Researcher: The target is a YueH-like family protein, with this sequence: MKIRQSTSENYSARVFIYENKKEGFFVVSIPDLYWSLQINEDLYGEALTEHLVMHLFNVVDEEEAEVLALRITHWLQEV

The starting binder is an antibody Fv: VH: QVQLVQSGAEVKKPGASVKVSCKAFGYTFTDQNIHWVRQAPGQGLEWVGWINPKSGRTNYAQKFQGRVTMTRDTSISTAYMELSRLRSDDTAVYYCARTAEDGDGWDIWGQGTMVTVSS VL: DIQMTQSPSSVSASVGDRVTIACRASESIMRDLNWYQQRPGKAPQLLIYAASNLHSGVPSRFSGSGSGTDFTLTINSLQPEDFATYYCQQMYIGPSTFGGGTKLEIK

Here is the predicted structure of the unmutated complex.
Amino acid sequence: MKIRQSTSENYSARVFIYENKKEGFFVVSIPDLYWSLQINEDLYGEALTEHLVMHLFNVVDEEEAEVLALRITHWLQEV
Amino acid sequence: QVQLVQSGAEVKKPGASVKVSCKAFGYTFTDQNIHWVRQAPGQGLEWVGWINPKSGRTNYAQKFQGRVTMTRDTSISTAYMELSRLRSDDTAVYYCARTAEDGDGWDIWGQGTMVTVSS
Amino acid sequence: DIQMTQSPSSVSASVGDRVTIACRASESIMRDLNWYQQRPGKAPQLLIYAASNLHSGVPSRFSGSGSGTDFTLTINSLQPEDFATYYCQQMYIGPSTFGGGTKLEIK
């Protein structure tokens, strides 16, 4: 399990990343935002980032959602 | 103080190999991928590959596949890039860089290692 | 692979000028565009991430904008220390790729 810090203008939160290699998915949890999402390993790149943005809209503003989605995508794809 | 410190300049003949080191200070070495980038004199930046220091997993640019090997020694927080079958157009400054802890680009770069390949 | 095209390849300007450098991606990269500054003889340094966010310690005269395929770096009130080469980089899809660079020369 990986733990990362994400800080932006309107939030600062730890991001927990669980990988289940056997079943082929990730769980990303941000307790400070009351947010969690299970992500199939087949979702990557643009599709992953867009999927994350669509779910993050409810807990941060649009610009923050785009940056946070990119951060998570980078962490999951090892970039 | 977070920093990456690279090994010194190398002069090699065509056909030889070179191994450049990149030692991490001031952060948990295994938490961030290390990228290798080269820059020929007067030219732009060219990505060579990355290594995940925790797993040892690597990804190489297709141009270098078969000639480059990236390794690490976690006990001394050091990454390595070895390039074999050197030729004159491999003459470049080789940089290591880490991904930022928050994923916001590559925030720390080594000072660069000049590799000169000449007969 | 995503190709990154910078323009112009070089620009000459005076201290105090406003300079704009362009970067175009061969396909949409959303906002996943970074800018780096490389002073002569030095390693690149991160200036801007995610198109418009200044990296810690970067002077506010630097700004970035754009989304999708077209991006710009703007330097307001050019200073002598801004004499450098500037690179854009996409991190959206591996392999991460750089633009060809824009050399900023001070008149």

Where do they meet?

Modeller: Mostly on target helices bearing Glu46, Glu66, Arg71, His74 and Glu78. All structures and binding effects here are predicted by computer, not measured. Numbering is sequential along each chain. Binder residues are marked heavy or light, and the rest are the target's.

Researcher: What do heavy Asn33Ala, light Asn53Leu and light Tyr92Leu do?

Modeller: Heavy Asn33 rests against Glu78, light Asn53 grazes Val67, and light Tyr92 contacts Glu46, Thr49 and Leu70. The result is a large predicted gain, and all three carry forward.

The pose shifts. Heavy Ala33 and light Leu53 keep their partners, while light Leu92 meets Gly45 and Glu46 and hydrogen-bonds through its backbone to Gln77. Heavy His35 and Thr99 now engage Glu78, and heavy Arg57 reaches Val79's backbone. Smaller side chains may let the target's tail settle closer.

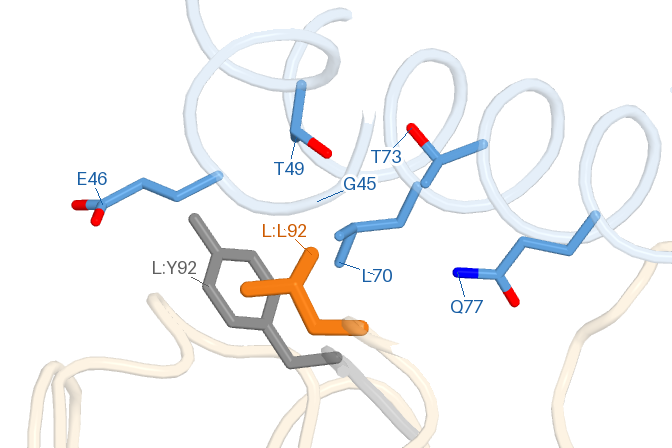
Light Tyr92Leu near Gly45, Glu46 and Gln77, with the old side chain gray, the new orange and the target's residues blue. Throughout, dashed lines are the polar contacts of just the one model drawn; a bond that most other predictions lack is treated as absent in the text.

Researcher: And heavy Asp102Tyr with light Met30Arg and Arg31Tyr?

Modeller: Heavy Asp102 forms a salt bridge with Arg71, as light Arg31 does with Glu63 and Glu66. Light Met30 lies against Glu46, Thr49 and Glu50. This design greatly underperforms the best design so far in silico. No reliable pose emerges, perhaps because those charge pairs disappear.

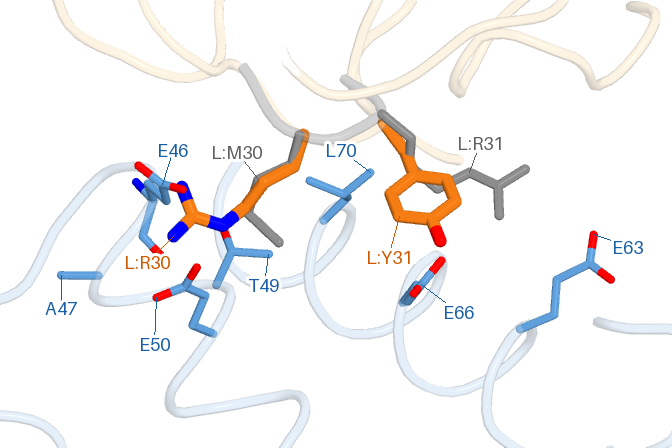
Light Met30Arg and Arg31Tyr, overlaid on the earlier pose near Glu46, Glu63 and Glu66.

Researcher: What about heavy Thr99Lys and light Leu53Asn?

Modeller: Heavy Thr99 hydrogen-bonds to Glu78, and light Leu53 brushes Val67. The pair is predicted to be very damaging, leaving the binder's placement uncertain. Lysine complements Glu78's charge but may be too long here.

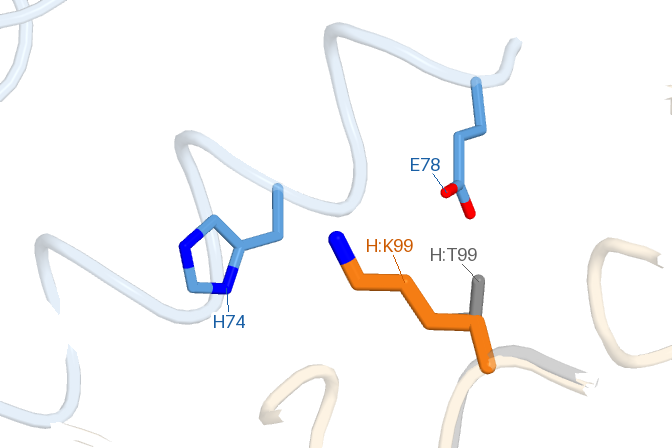
Heavy Thr99Lys on the earlier pose, beside His74 and Glu78.

Researcher: Heavy Thr99Asp and Asp104Gly with light Met91Ser?

Modeller: Heavy Thr99 holds Glu78, and heavy Asp104 pairs with Arg71. Light Met91 leans on His74, its backbone bonding to Gln77. The predicted loss is large, with no dependable structure. Aspartate may repel Glu78, and serine offers His74 little surface.

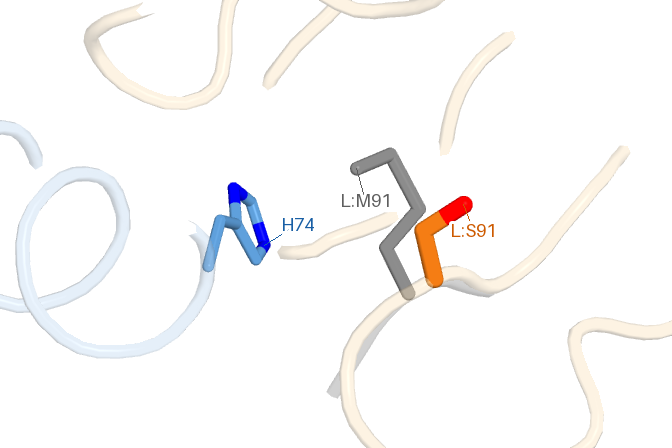
Light Met91Ser on the earlier pose, beside His74.

Researcher: How do light Met30Thr and Arg31Phe fare?

Modeller: The methionine touches Glu46, Thr49 and Glu50, and the arginine bridges Glu63 and Glu66. The design underperforms badly in silico and cannot be placed confidently. Phenylalanine probably suits this acidic patch poorly, though the shorter threonine could also contribute.

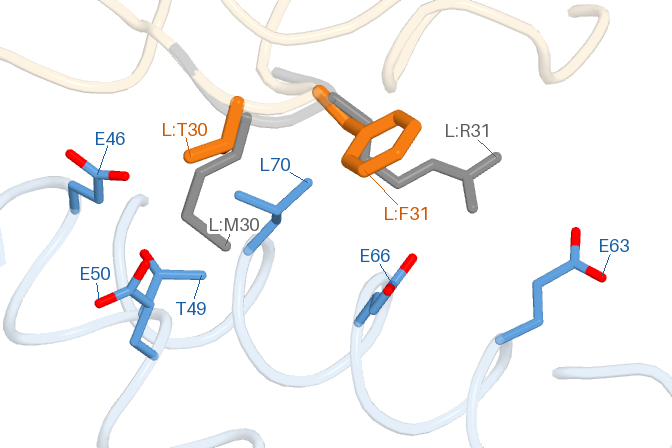
Light Arg31Phe and Met30Thr on the earlier pose, near Thr49, Glu63 and Glu66.

Researcher: And light Leu53Lys with light Met91Ser?

Modeller: The leucine only skims Val67, while the methionine engages His74 and Gln77. This brings a large predicted loss and an unresolved pose. Lost packing against His74 is plausible, but the lysine's effect cannot be separated.

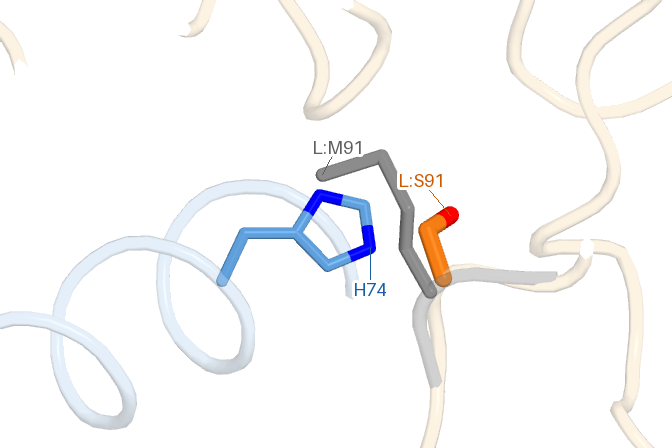
Light Met91Ser and target His74, shown on the earlier pose.

Researcher: What of heavy Arg57Tyr with light Met30Arg and Gly94Thr?

Modeller: Heavy Arg57 pairs with Glu19 and bonds to Val79's backbone, close to the like-charged Lys21. Light Met30 contacts Glu46, Thr49 and Glu50, and light Gly94 grazes Gln77. These mutations are predicted to be severely damaging. No clear pose remains, possibly in part because tyrosine cannot replace the salt bridge.

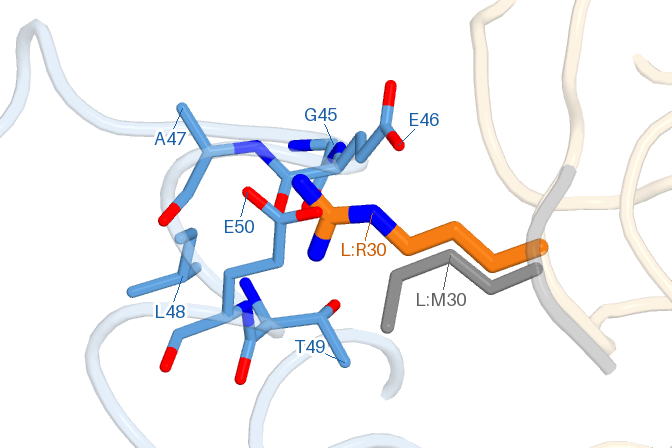
Light Met30Arg on the earlier pose, near Glu46, Thr49 and Glu50.

Researcher: Heavy Asn52Ser and Arg57Leu with light Asp32Glu?

Modeller: Heavy Asn52 bonds to Glu78's backbone, and heavy Arg57 holds Glu19 and Val79. Light Asp32 touches Leu70 and hydrogen-bonds to His74. The design strongly underperforms in silico, without a trustworthy pose. These polar contacts may depend on precise side-chain reach.

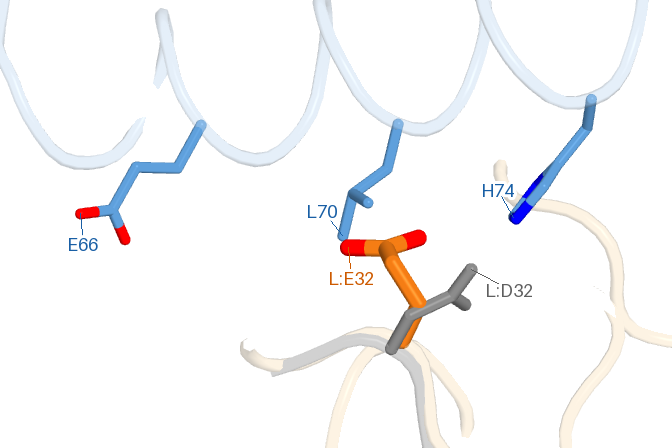
Light Asp32Glu on the earlier pose, near Glu66, Leu70 and His74.

Researcher: What happens with light Met30Arg, Tyr49Ala and Met91Ile?

Modeller: Light Met30 covers Glu46, Thr49 and Glu50, light Tyr49 in the framework brushes Arg71, and light Met91 meets His74 and Gln77. A large predicted loss follows, with uncertain geometry. The flexible, nonpolar methionines may fit better than charged or branched replacements.

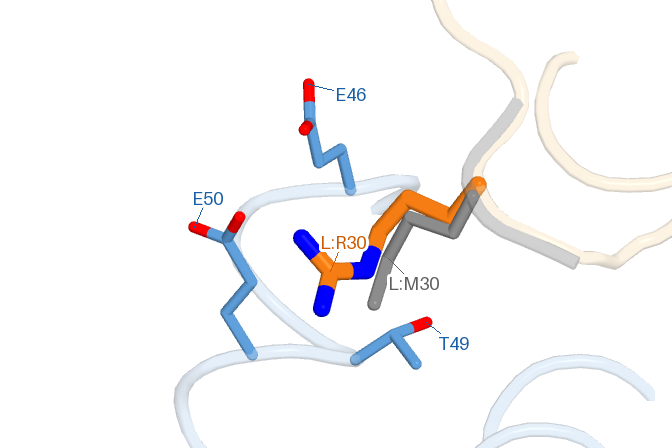
Light Met30Arg beside Glu46, Thr49 and Glu50, using the earlier pose.

Researcher: And heavy Lys54Glu and Asp104Gly with light Ile93Thr?

Modeller: Heavy Lys54 has no steady partner, heavy Asp104 pairs with Arg71, and light Ile93 grazes Gly45 and Gln77. The combination is predicted to be advantageous and becomes the best design so far.

Heavy Glu54 forms a salt bridge with Lys2. Heavy Gly104 merely brushes His74, and light Thr93 stays marginal. The new charge pair may offset the lost one, especially as heavy Asp102 still holds Arg71.

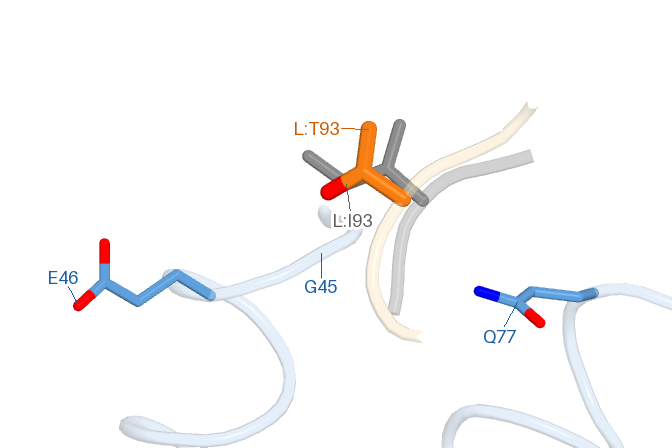
Light Ile93Thr near Gly45, Glu46 and Gln77.

Researcher: What about heavy Ala33Asn and Gly103Ser with light Met91Ser?

Modeller: Heavy Ala33 touches Glu78, heavy Gly103's backbone bonds to His74, and light Met91 engages His74 and Gln77. The predicted loss is large. Heavy Asn33 bonds to Glu78's backbone and heavy Glu101 gains hydrogen bonds, but both serines scarcely reach His74, and heavy Asp102 loses its salt bridge. A looser grip on that helix probably outweighs the additions.

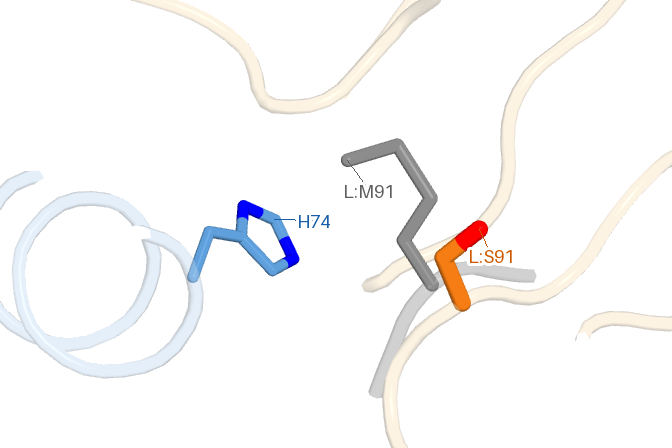
Light Met91Ser beside His74.

Researcher: Heavy Arg57Asn and Asp102Tyr with light Leu92His?

Modeller: Heavy Arg57 and Asp102 pair with Glu19 and Arg71 respectively, while light Leu92 contacts Gly45, Glu46 and Gln77. This is predicted to be highly damaging. Heavy Asn57 still bonds to Val79, heavy Tyr102 lies against Arg71, and light His92 bonds to Glu46. These contacts seem not to make up for losing both salt bridges and the backbone bonds to Gln77.

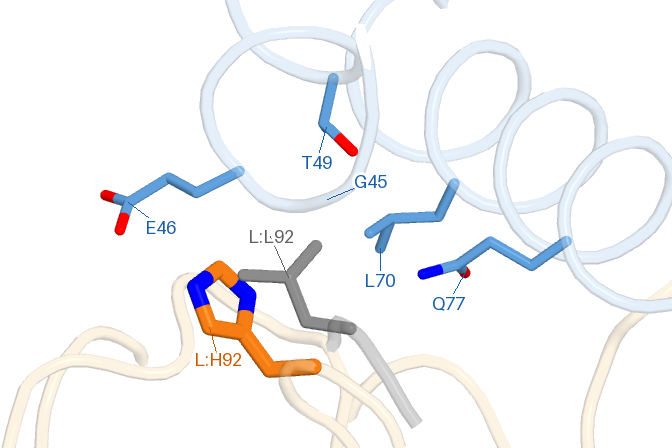
Light Leu92His near Gly45, Glu46 and Gln77.

Researcher: How do heavy Arg57Lys, Gly103Leu and Gly104Lys fare?

Modeller: The arginine holds Glu19 and Val79, heavy Gly103 bonds to His74, and heavy Gly104 skims it. In silico, the design underperforms by a wide margin and has no settled pose. Leucine may crowd the helix, and heavy Lys104 may repel Arg71.

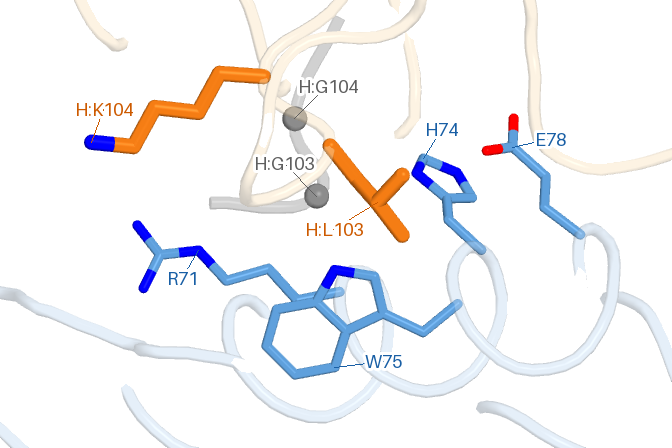
Heavy Gly103Leu and Gly104Lys near Arg71, His74 and Trp75.

Researcher: And heavy Gly103Trp with light Leu92Tyr?

Modeller: The glycine bonds to His74, and the leucine meets Gly45, Glu46 and Gln77. The outcome is a large predicted loss. Tryptophan rests on His74 and tyrosine on Glu46 and Leu70, but the backbone bonds to His74 and Gln77 vanish, along with heavy Arg57's salt bridge. The added bulk probably disturbs the fit.

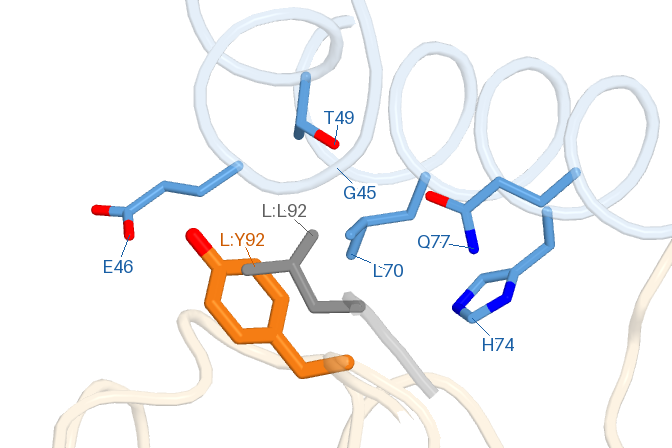
Light Leu92Tyr near Glu46, Leu70 and Gln77.

Researcher: What of heavy Trp50Tyr and Gly104Asp?

Modeller: The tryptophan lies against Glu78, and the glycine grazes His74. This design outperforms the best design so far in silico, and both mutations are kept. Heavy Tyr50 retains the Glu78 contact and hydrogen-bonds to Gln77's backbone, while heavy Asp104 restores its salt bridge with Arg71. Either could explain the gain.

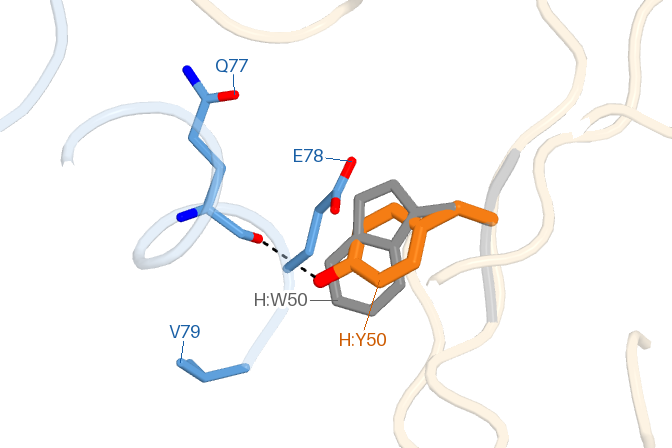
Heavy Trp50Tyr near Gln77, Glu78 and Val79.

Researcher: Heavy Ile34Met and Asp104Pro with light Met91Gly?

Modeller: Heavy Ile34 has no steady target contact, heavy Asp104 pairs with Arg71, and light Met91 engages His74 and Gln77. The set is predicted to be very damaging. Heavy Met34 stays uninvolved, the proline trades Arg71 for His74, and light Gly91 hardly reaches the target. Heavy Gly103 also loses its hydrogen bond, perhaps because proline constrains the loop.

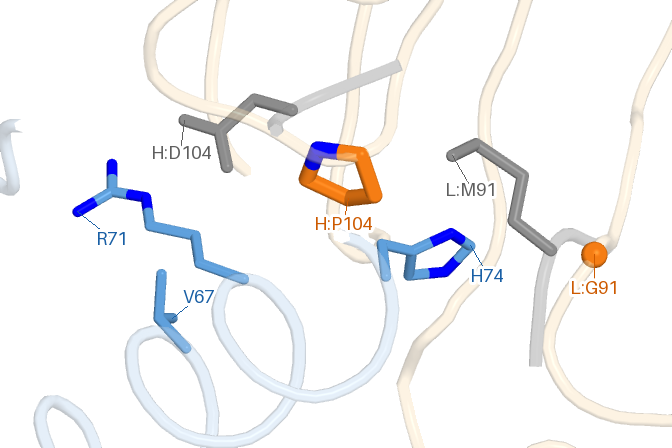
Heavy Asp104Pro and light Met91Gly near Val67, Arg71 and His74.

Researcher: And heavy Asp102Gln with light Met91Thr?

Modeller: The aspartate pairs with Arg71, and the methionine contacts His74 and Gln77. There is a large predicted loss and no convincing pose. Removing the charge and shortening the packing side chain may both contribute.

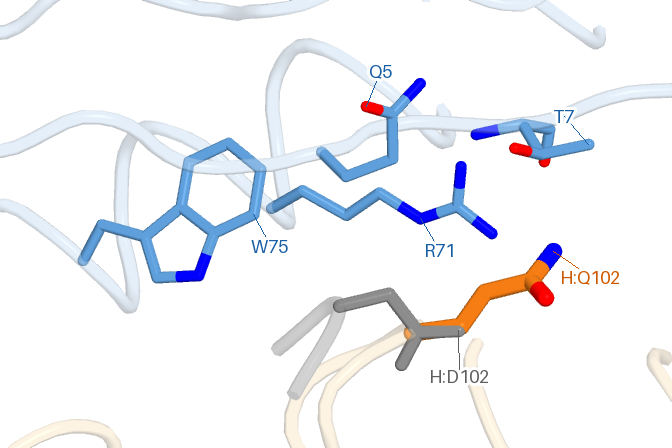
Heavy Asp102Gln on the earlier pose, near Gln5, Arg71 and Trp75.

Researcher: Which design is best overall?

Modeller: The one with heavy Asn33Ala, Trp50Tyr and Lys54Glu, plus light Asn53Leu, Tyr92Leu and Ile93Thr. It shows a large predicted gain over the start, with a confidently modelled interface.

Its sequence is: VH: QVQLVQSGAEVKKPGASVKVSCKAFGYTFTDQAIHWVRQAPGQGLEWVGYINPESGRTNYAQKFQGRVTMTRDTSISTAYMELSRLRSDDTAVYYCARTAEDGDGWDIWGQGTMVTVSS VL: DIQMTQSPSSVSASVGDRVTIACRASESIMRDLNWYQQRPGKAPQLLIYAASLLHSGVPSRFSGSGSGTDFTLTINSLQPEDFATYYCQQMLTGPSTFGGGTKLEIK

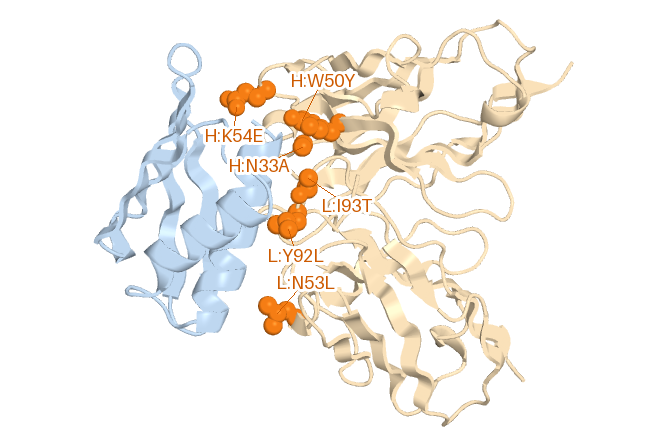
The final complex, with the target pale blue, the binder pale orange and side chains that differ from the start as orange spheres.

Researcher: What does this target want from a binder?

Modeller: Every design changes several residues, so individual preferences are inferences. The predictions favor matched charges: heavy Glu54 for Lys2, heavy Arg57 for Glu19, light Arg31 for Glu63 and Glu66, and heavy Asp102 and Asp104 for Arg71, although glycine can serve at heavy 104.

Around Gln77 to Val79, they favor small heavy Ala33 amid hydrogen-bonding heavy His35, Tyr50, Asn52 and Thr99. His74 suits heavy Gly103, light Asp32 and nonpolar light Met91, while the Glu46 patch suits medium-sized nonpolar light Met30 and Leu92.

They disfavor charge at heavy 99, any side chain at heavy 103, aromatic rings at light 31 or 92, and replacing either light Met30 or Met91.